Client: The target is a DUF6197 family protein from Bradyrhizobium sp. SZCCHNS3053.

Target sequence: MRKISELLTDARAIIEDKSHWTQEAHARRANGDAVFADDPGAVCFCADGAMRRAAGTTTNAKTGKLIHDDADSQYMSARNYMHVAALRVSGRAAYMGINDGDFDVPGMDPHTAILAVFSAAIDRAKSAEEIGFNGPGSA

Starting minibinder sequence: MLDLTEKEAVQIVKGQLEFLKNDPDDRGAYNFLISVMKYLIKNSKDEELKKKMIEIKKEAIKKYG

A model of the two together, with the target as the first chain:
Amino acid sequence: MRKISELLTDARAIIEDKSHWTQEAHARRANGDAVFADDPGAVCFCADGAMRRAAGTTTNAKTGKLIHDDADSQYMSARNYMHVAALRVSGRAAYMGINDGDFDVPGMDPHTAILAVFSAAIDRAKSAEEIGFNGPGSA
Amino acid sequence: MLDLTEKEAVQIVKGQLEFLKNDPDDRGAYNFLISVMKYLIKNSKDEELKKKMIEIKKEAIKKYG
């Protein structure tokens, strides 16, 4: 089972190239259509979509909800690290608000800001893992 | 969790409640919320905050559990 810091690193890598990053949708096809993060045609992702994709989550196409499995559990843990990191980077735990530009993070555009959130989340996850804590995002 | 300040923990509680208001089935938000409130109840020296967290936790379990 992959460490949460590795999941976060993989998610960050997906969107490090701005052309693979998007706003207002989990993912998009090349034509700009909003799709689920597990859509085989997805070429760009928001921060949340990137975590869903990196974790290997599966979306129930009928309900739009994630299938509850180990991938979903790992994604939820990674998301908790992102909430704390967003709070520390911006004063608000709403990391998707940072991704979508819903509020300003001084000195950073939304893409730069969300990468900074990932980096802070990764650092915190690594620190927790060094002391032997690999649990869900409950810390 | 041990590395959260009390102020940060309160902000996380508020945020997870907002997530659950918008998606009551979000198990990650629910589990994180409960964990942070348990931390505050166990560790805070602010008795009024602890009383508030006990009541919020009770309602959250009833509504979203």
């Amino acid at each position: 089972m992959r460490k949460i810091s590795e999941l976060l690193t993989d998610a960050r890598a997906i969107i490090e190239d701005k052309s693979h990053w998007t706003q207002e949708a989990h993912a998009r096809r090349a034509n700009g259509d909003a799709v689920f993060a597990d859509d085989p045609g997805a070429v760009c992702f928001c921060a949340d979509g990137a975590m869903r994709r990196a974790a290997g989550t599966t979306t129930n196409a009928k309900t739009g909800k994630l299938i509850h499995d180990d991938a979903d559990s790992q994604y939820m843990s990674a998301r908790n690290y992102m909430h704390v990191a967003a709070l520390r980077v911006s004063g608000r735990a709403a990391y998707m608000g940072i991704n979508d530009g819903d509020f300003d993070v001084p000195g950073m555009d939304p893409h730069t800001a969300i990468l900074a959130v990932f980096s802070a989340a990764i650092d915190r996850a690594k620190s927790a893992e060094e002391i032997g804590f690999n649990g869900p995002g409950s810390a | 969790m041990l590395d959260l300040t009390e102020k940060e923990a309160v902000q996380i509680v508020k945020g997870q409640l907002e997530f659950l208001k918008n998606d009551p089935d979000d198990r990650g938000a629910y589990n994180f919320l409960i964990s942070v409130m348990k931390y505050l109840i166990k560790n805070s020296k602010d008795e009024e905050l602890k009383k508030k967290m006990i009541e919020i936790k009770k309602e959250a379990i009833k509504k979203y559990g």

Consultant: Every structure and binding outcome here comes from computation rather than measurement.

Client: The first candidate is L2H, at a binder loop residue with no steady target contact. How does it stack up against the starting design?

Consultant: Far ahead in predicted binding, so it becomes the best design so far. H2 rests against target F133, and binder F32 gains a contact with target A139. The histidine ring probably suits its aromatic neighbour better than leucine does.

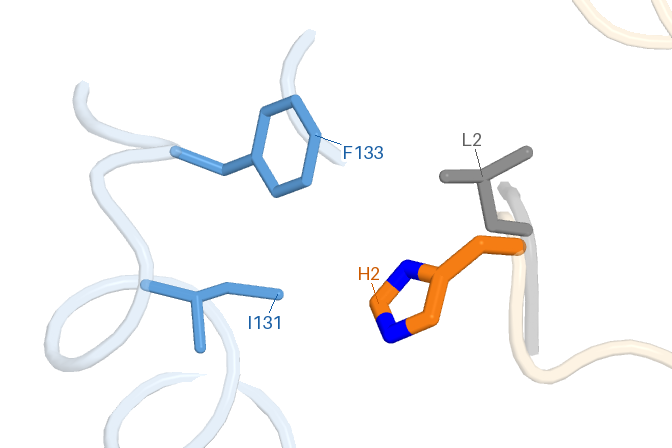
L2H near target I131 and F133, with the old side chain gray, the new one orange and target residues blue. Each close-up shows one of several predicted models, with close polar atoms joined by dashes; some don't hold up in repeat predictions, and the text doesn't count them.

Client: Now H2A with I12L. H2 touches target F133, while I12, in the binder's first helix, sits against target V84 and L87. How is the favourability of binding affected?

Consultant: It is predicted to drop sharply, and the model cannot place the binder reliably. Losing the ring or changing the branching at position 12 could each spoil the fit, but their effects cannot be separated.

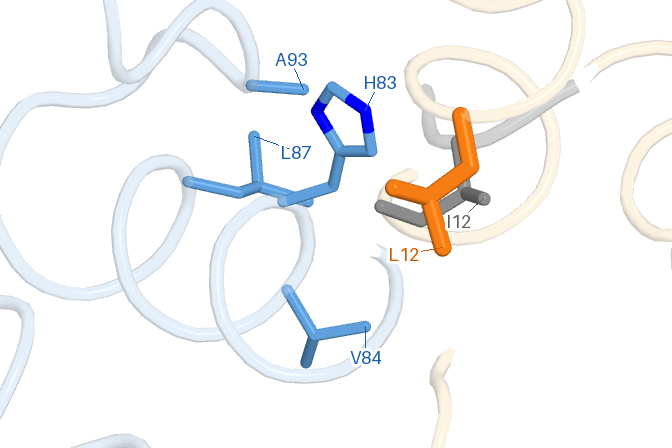
I12L near target H83, V84, L87 and A93.

Client: Binder loop residue D26 forms a salt bridge with target R79. Does D26S enhance binding?

Consultant: No, it greatly reduces predicted binding. Serine only grazes target M76 and R79, and binder F19 loses its contact with target H83. A neutral hydroxyl is probably a poor substitute for a negative charge beside arginine.

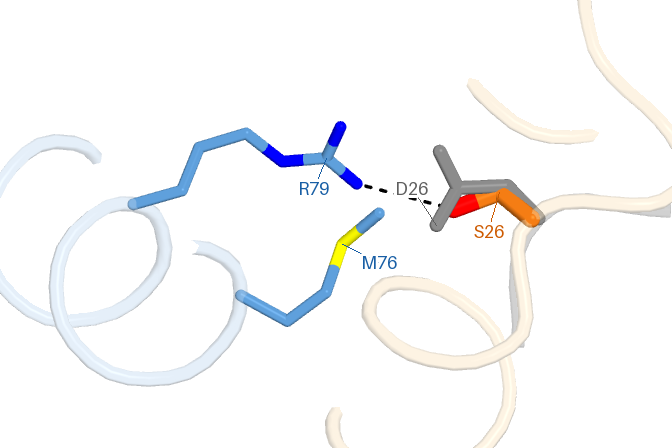
D26S near target M76 and R79.

Client: F32, in the binder's second helix, lies against target N80 and A139. Is F32L harmful or helpful to the complex?

Consultant: Very harmful in the prediction, with no dependable bound arrangement. Leucine remains hydrophobic but may lack the broad, flat surface that phenylalanine offers here.

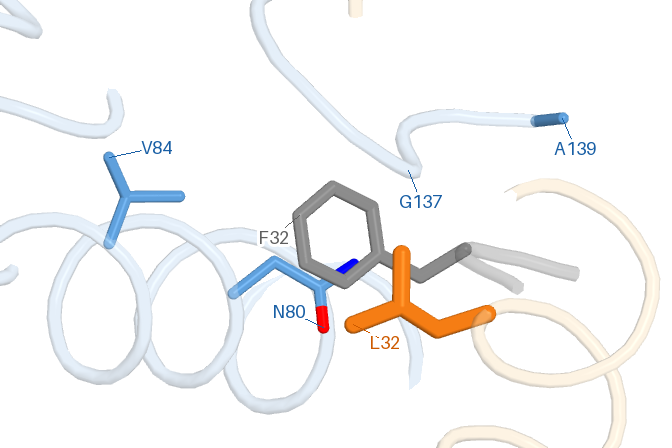
F32L near target N80, V84, G137 and A139.

Client: Binder loop residue L4 touches target V84. Is L4S predicted to strengthen or weaken binding?

Consultant: Predicted to weaken it greatly, leaving the binder's placement uncertain. Small, polar serine probably cannot cover the nonpolar valine as leucine does.

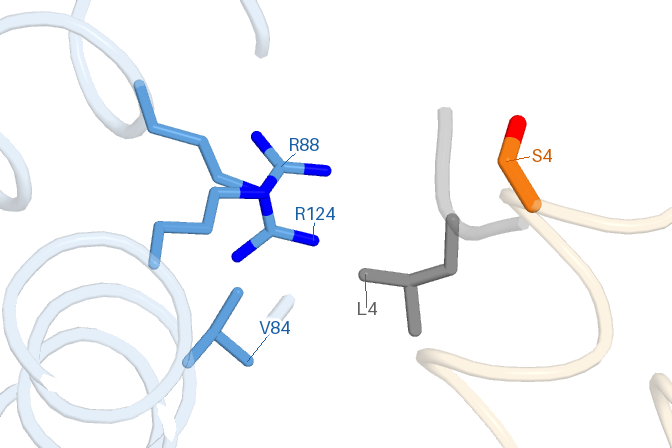
L4S, overlaid on the earlier design's pose, near target V84, R88 and R124.

Client: G15, in the binder's first helix, makes no steady target contact. How does G15A compare with the best design so far?

Consultant: Roughly level in predicted binding, so glycine stays. The added methyl group just brushes target A93. Alanine generally favors helices more than glycine does, but that brings no evident benefit here.

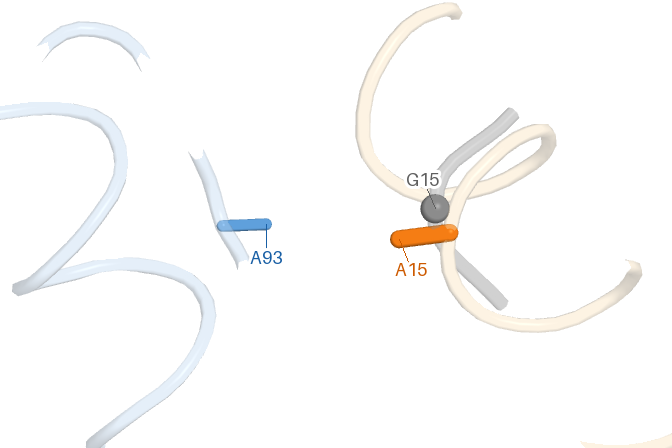
G15A near target A93.

Client: What about F32I, replacing the binder ring that touches target N80 and A139? Does binding become more or less favourable?

Consultant: Much less favourable in the model, with no reliable pose. Isoleucine fares poorly just as leucine does, suggesting that ring shape or size matters beyond hydrophobicity.

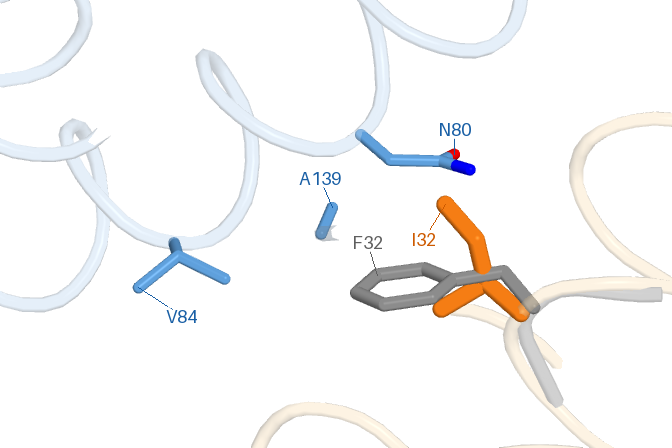
F32I, overlaid on the earlier design's pose, near target N80, V84 and A139.

Client: This candidate combines D3Y and I12M. Binder loop residue D3 forms salt bridges with target R88 and R124, plus a backbone hydrogen bond to R88. Binder I12 touches target V84 and L87. Does the pair enhance binding?

Consultant: No, predicted binding falls steeply, and no trustworthy complex emerges. Tyrosine removes the charge that pairs with the arginines, while methionine is more flexible than isoleucine. Either edit could be responsible.

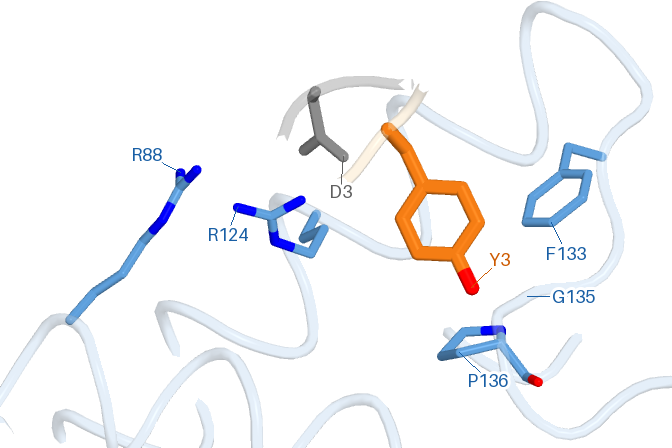
D3Y near target R88, R124, F133, G135 and P136.

Client: L4K replaces the binder leucine resting on target V84. Is that harmful or helpful?

Consultant: Predicted to be very harmful, with the binding geometry unresolved. Lysine may be repelled by nearby target R88 and R124, but since neutral serine also does badly, lost hydrophobic packing is the simpler shared explanation.

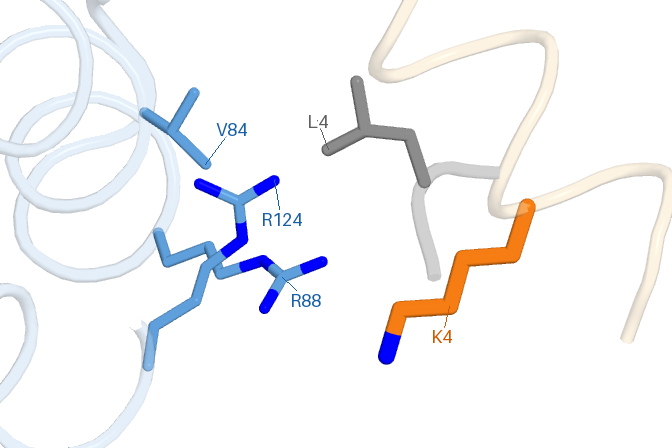
L4K, overlaid on the earlier design's pose, near target V84, R88 and R124.

Client: E8, in the binder's first helix, lies against target L87 and forms a salt bridge with target R88. Should E8L strengthen or weaken binding?

Consultant: It is expected to weaken it severely, and the model finds no convincing pose. Leucine could in principle still touch L87, so the missing salt bridge is the likelier cause.

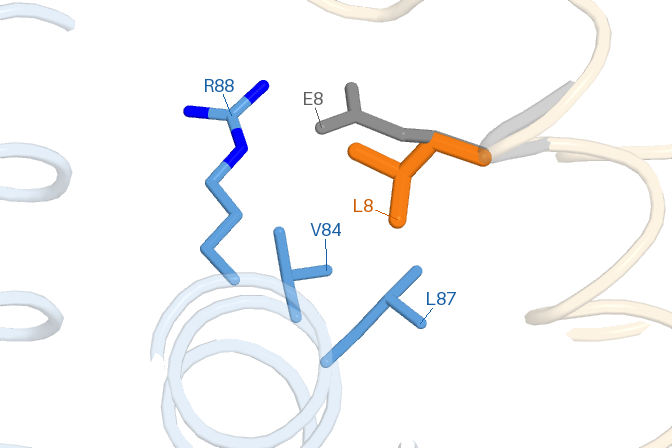
E8L, overlaid on the earlier design's pose, near target V84, L87 and R88.

Client: And E8K, at that same glutamate beside target L87 and R88? How does it stack up against the best design so far?

Consultant: Far behind in predicted binding, again without a reliable placement. Like leucine, lysine cannot pair with R88, and its positive charge may add repulsion.

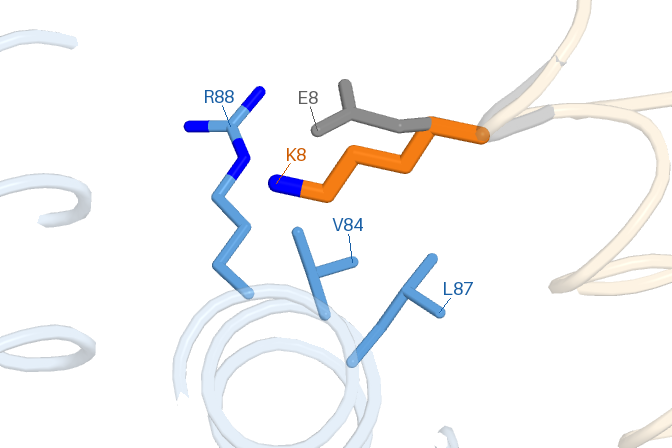
E8K, overlaid on the earlier design's pose, near target V84, L87 and R88.

Client: F19, in the binder's first helix, contacts target H83 and M96. How does F19L affect the thermodynamic favourability of binding?

Consultant: It goes up in the prediction, so F19L joins L2H in the best design so far. L19 only skims target H83, while binder I12 now settles against that histidine. The smaller side chain may let the helix seat more comfortably.

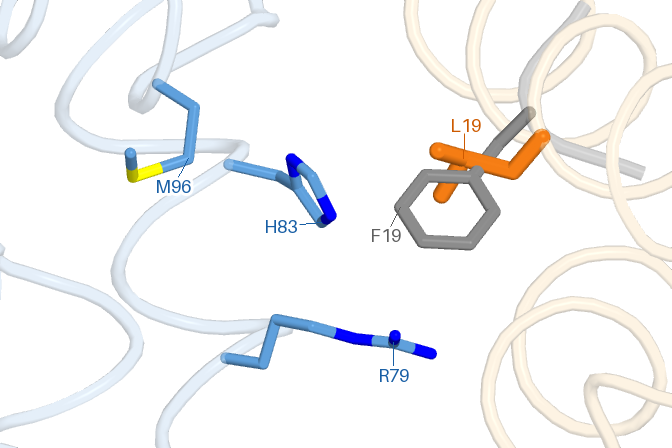
F19L near target R79, H83 and M96.

Client: S35, in the binder's second helix, has no steady contact with the target. Does S35Q enhance binding?

Consultant: No, predicted binding is essentially unaltered, and serine stays. Despite its longer reach, glutamine finds no lasting partner on the target either.

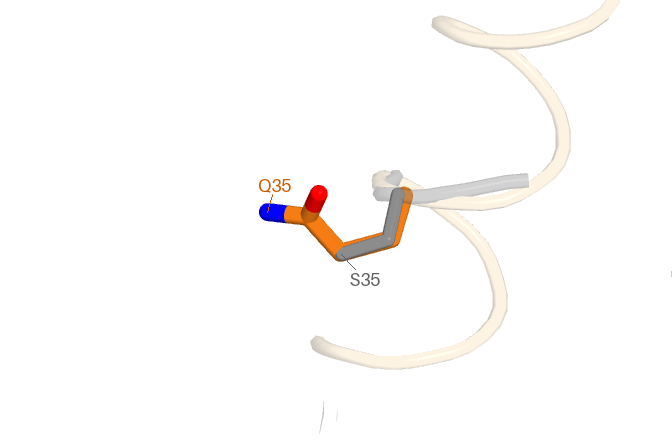
S35Q, with no target residue close enough to be drawn.

Client: E8G replaces the binder glutamate that touches target L87 and pairs with target R88. Does it harm or help the complex?

Consultant: It harms the modelled complex badly, leaving no dependable pose. Glycine offers no side chain and may loosen the helix. Leucine, lysine and glycine all lack the negative charge, which points to the salt bridge as the common loss.

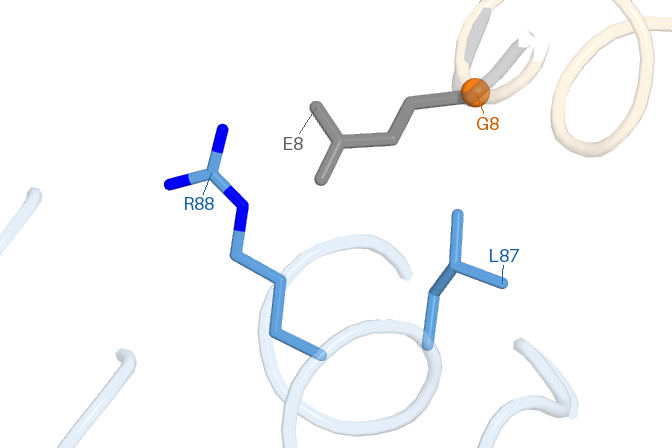
E8G, overlaid on the earlier design's pose, near target L87 and R88.

Client: Binder D3 pairs with target R88 and R124 and has that backbone hydrogen bond to R88. Is D3E predicted to strengthen or weaken binding?

Consultant: Predicted to weaken it greatly, with the binder's position left uncertain. The charge is unchanged, so the extra methylene probably puts the carboxylate out of register with the arginines.

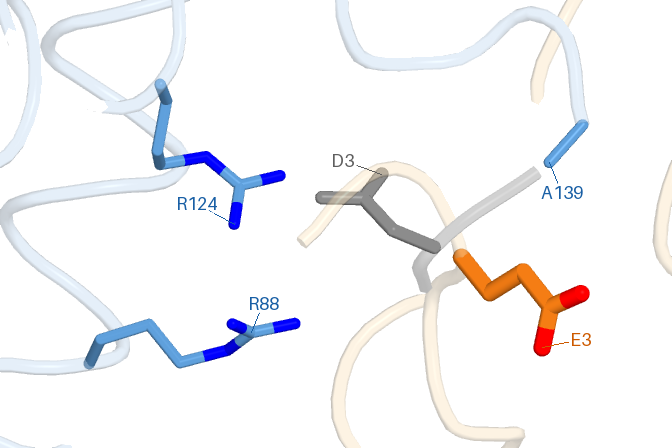
D3E near target R88, R124 and A139.

Client: This candidate has N31F and M37A, both in the binder's second helix, where neither original residue steadily touches the target. How does it compare with the best design so far?

Consultant: Far ahead in predicted binding, and both edits are carried forward. F31 lies against target M76, while A37 makes no steady contact. Binder R27 also gains a hydrogen bond and packing with target H68, and a salt bridge with target D72. An aromatic ring suits methionine and may help anchor this helix, but neither edit appears alone, so the credit belongs to the pair.

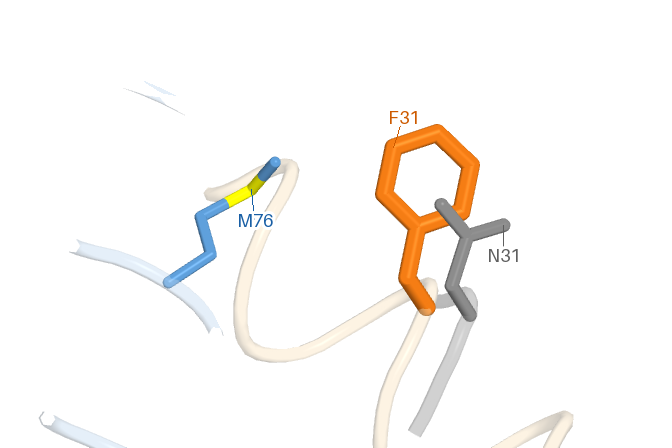
N31F near target M76.

Client: Now Q11E with F32L. Q11, in the binder's first helix, touches target L87, and binder F32 currently rests on target N80 and H83. What happens to the favourability of binding?

Consultant: It is predicted to fall sharply, so neither edit is kept. Both new residues retain those partners, but binder I12 loses its contact with target H83. F32L is a suspect given its earlier result, although placing a charge against nonpolar L87 could also be costly.

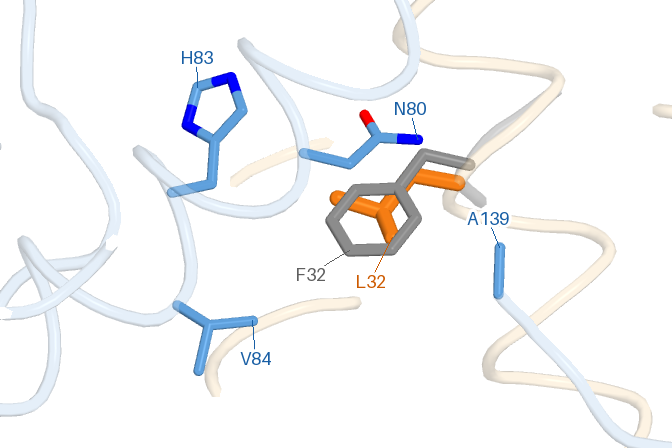
F32L near target N80, H83, V84 and A139.

Client: Which design is best overall?

Consultant: The one carrying L2H, F19L, N31F and M37A. Its predicted binding is far better than the starting design's, and its interface is modelled with confidence. In that model, binder L19 touches target M96, and binder R27 also reaches target M76.

Its sequence: MHDLTEKEAVQIVKGQLELLKNDPDDRGAYFFLISVAKYLIKNSKDEELKKKMIEIKKEAIKKYG

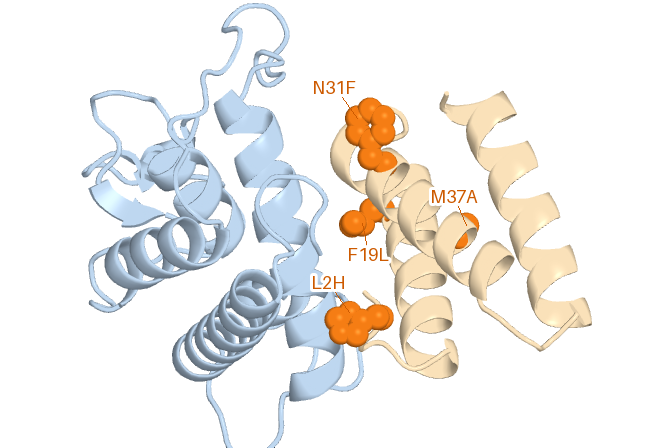
The whole final complex, with the target pale blue, the binder pale orange and side chains that differ from the start as orange spheres.

Client: So what does this target want from a binder?

Consultant: The predictions favor acidic residues facing its arginines: binder D3 at target R88 and R124, binder E8 at R88, and binder D26 at target R79. Binder D23 also pairs with target K65, though no edit probes its importance.

They also favor well-fitted packing: binder L4 on target V84, and binder I12 across target H83, V84 and L87, although I12 is never edited alone. Rings suit several spots, with binder H2 on target F133, binder F32 on target N80 and H83, and binder F31, introduced together with A37, on target M76. At binder position 19, however, leucine is preferred to phenylalanine.

In the binder, the predictions argue against removing the charge at 8 or 26, lengthening the aspartate at 3, making position 4 polar or charged, and trading the ring at 32 for a branched aliphatic side chain.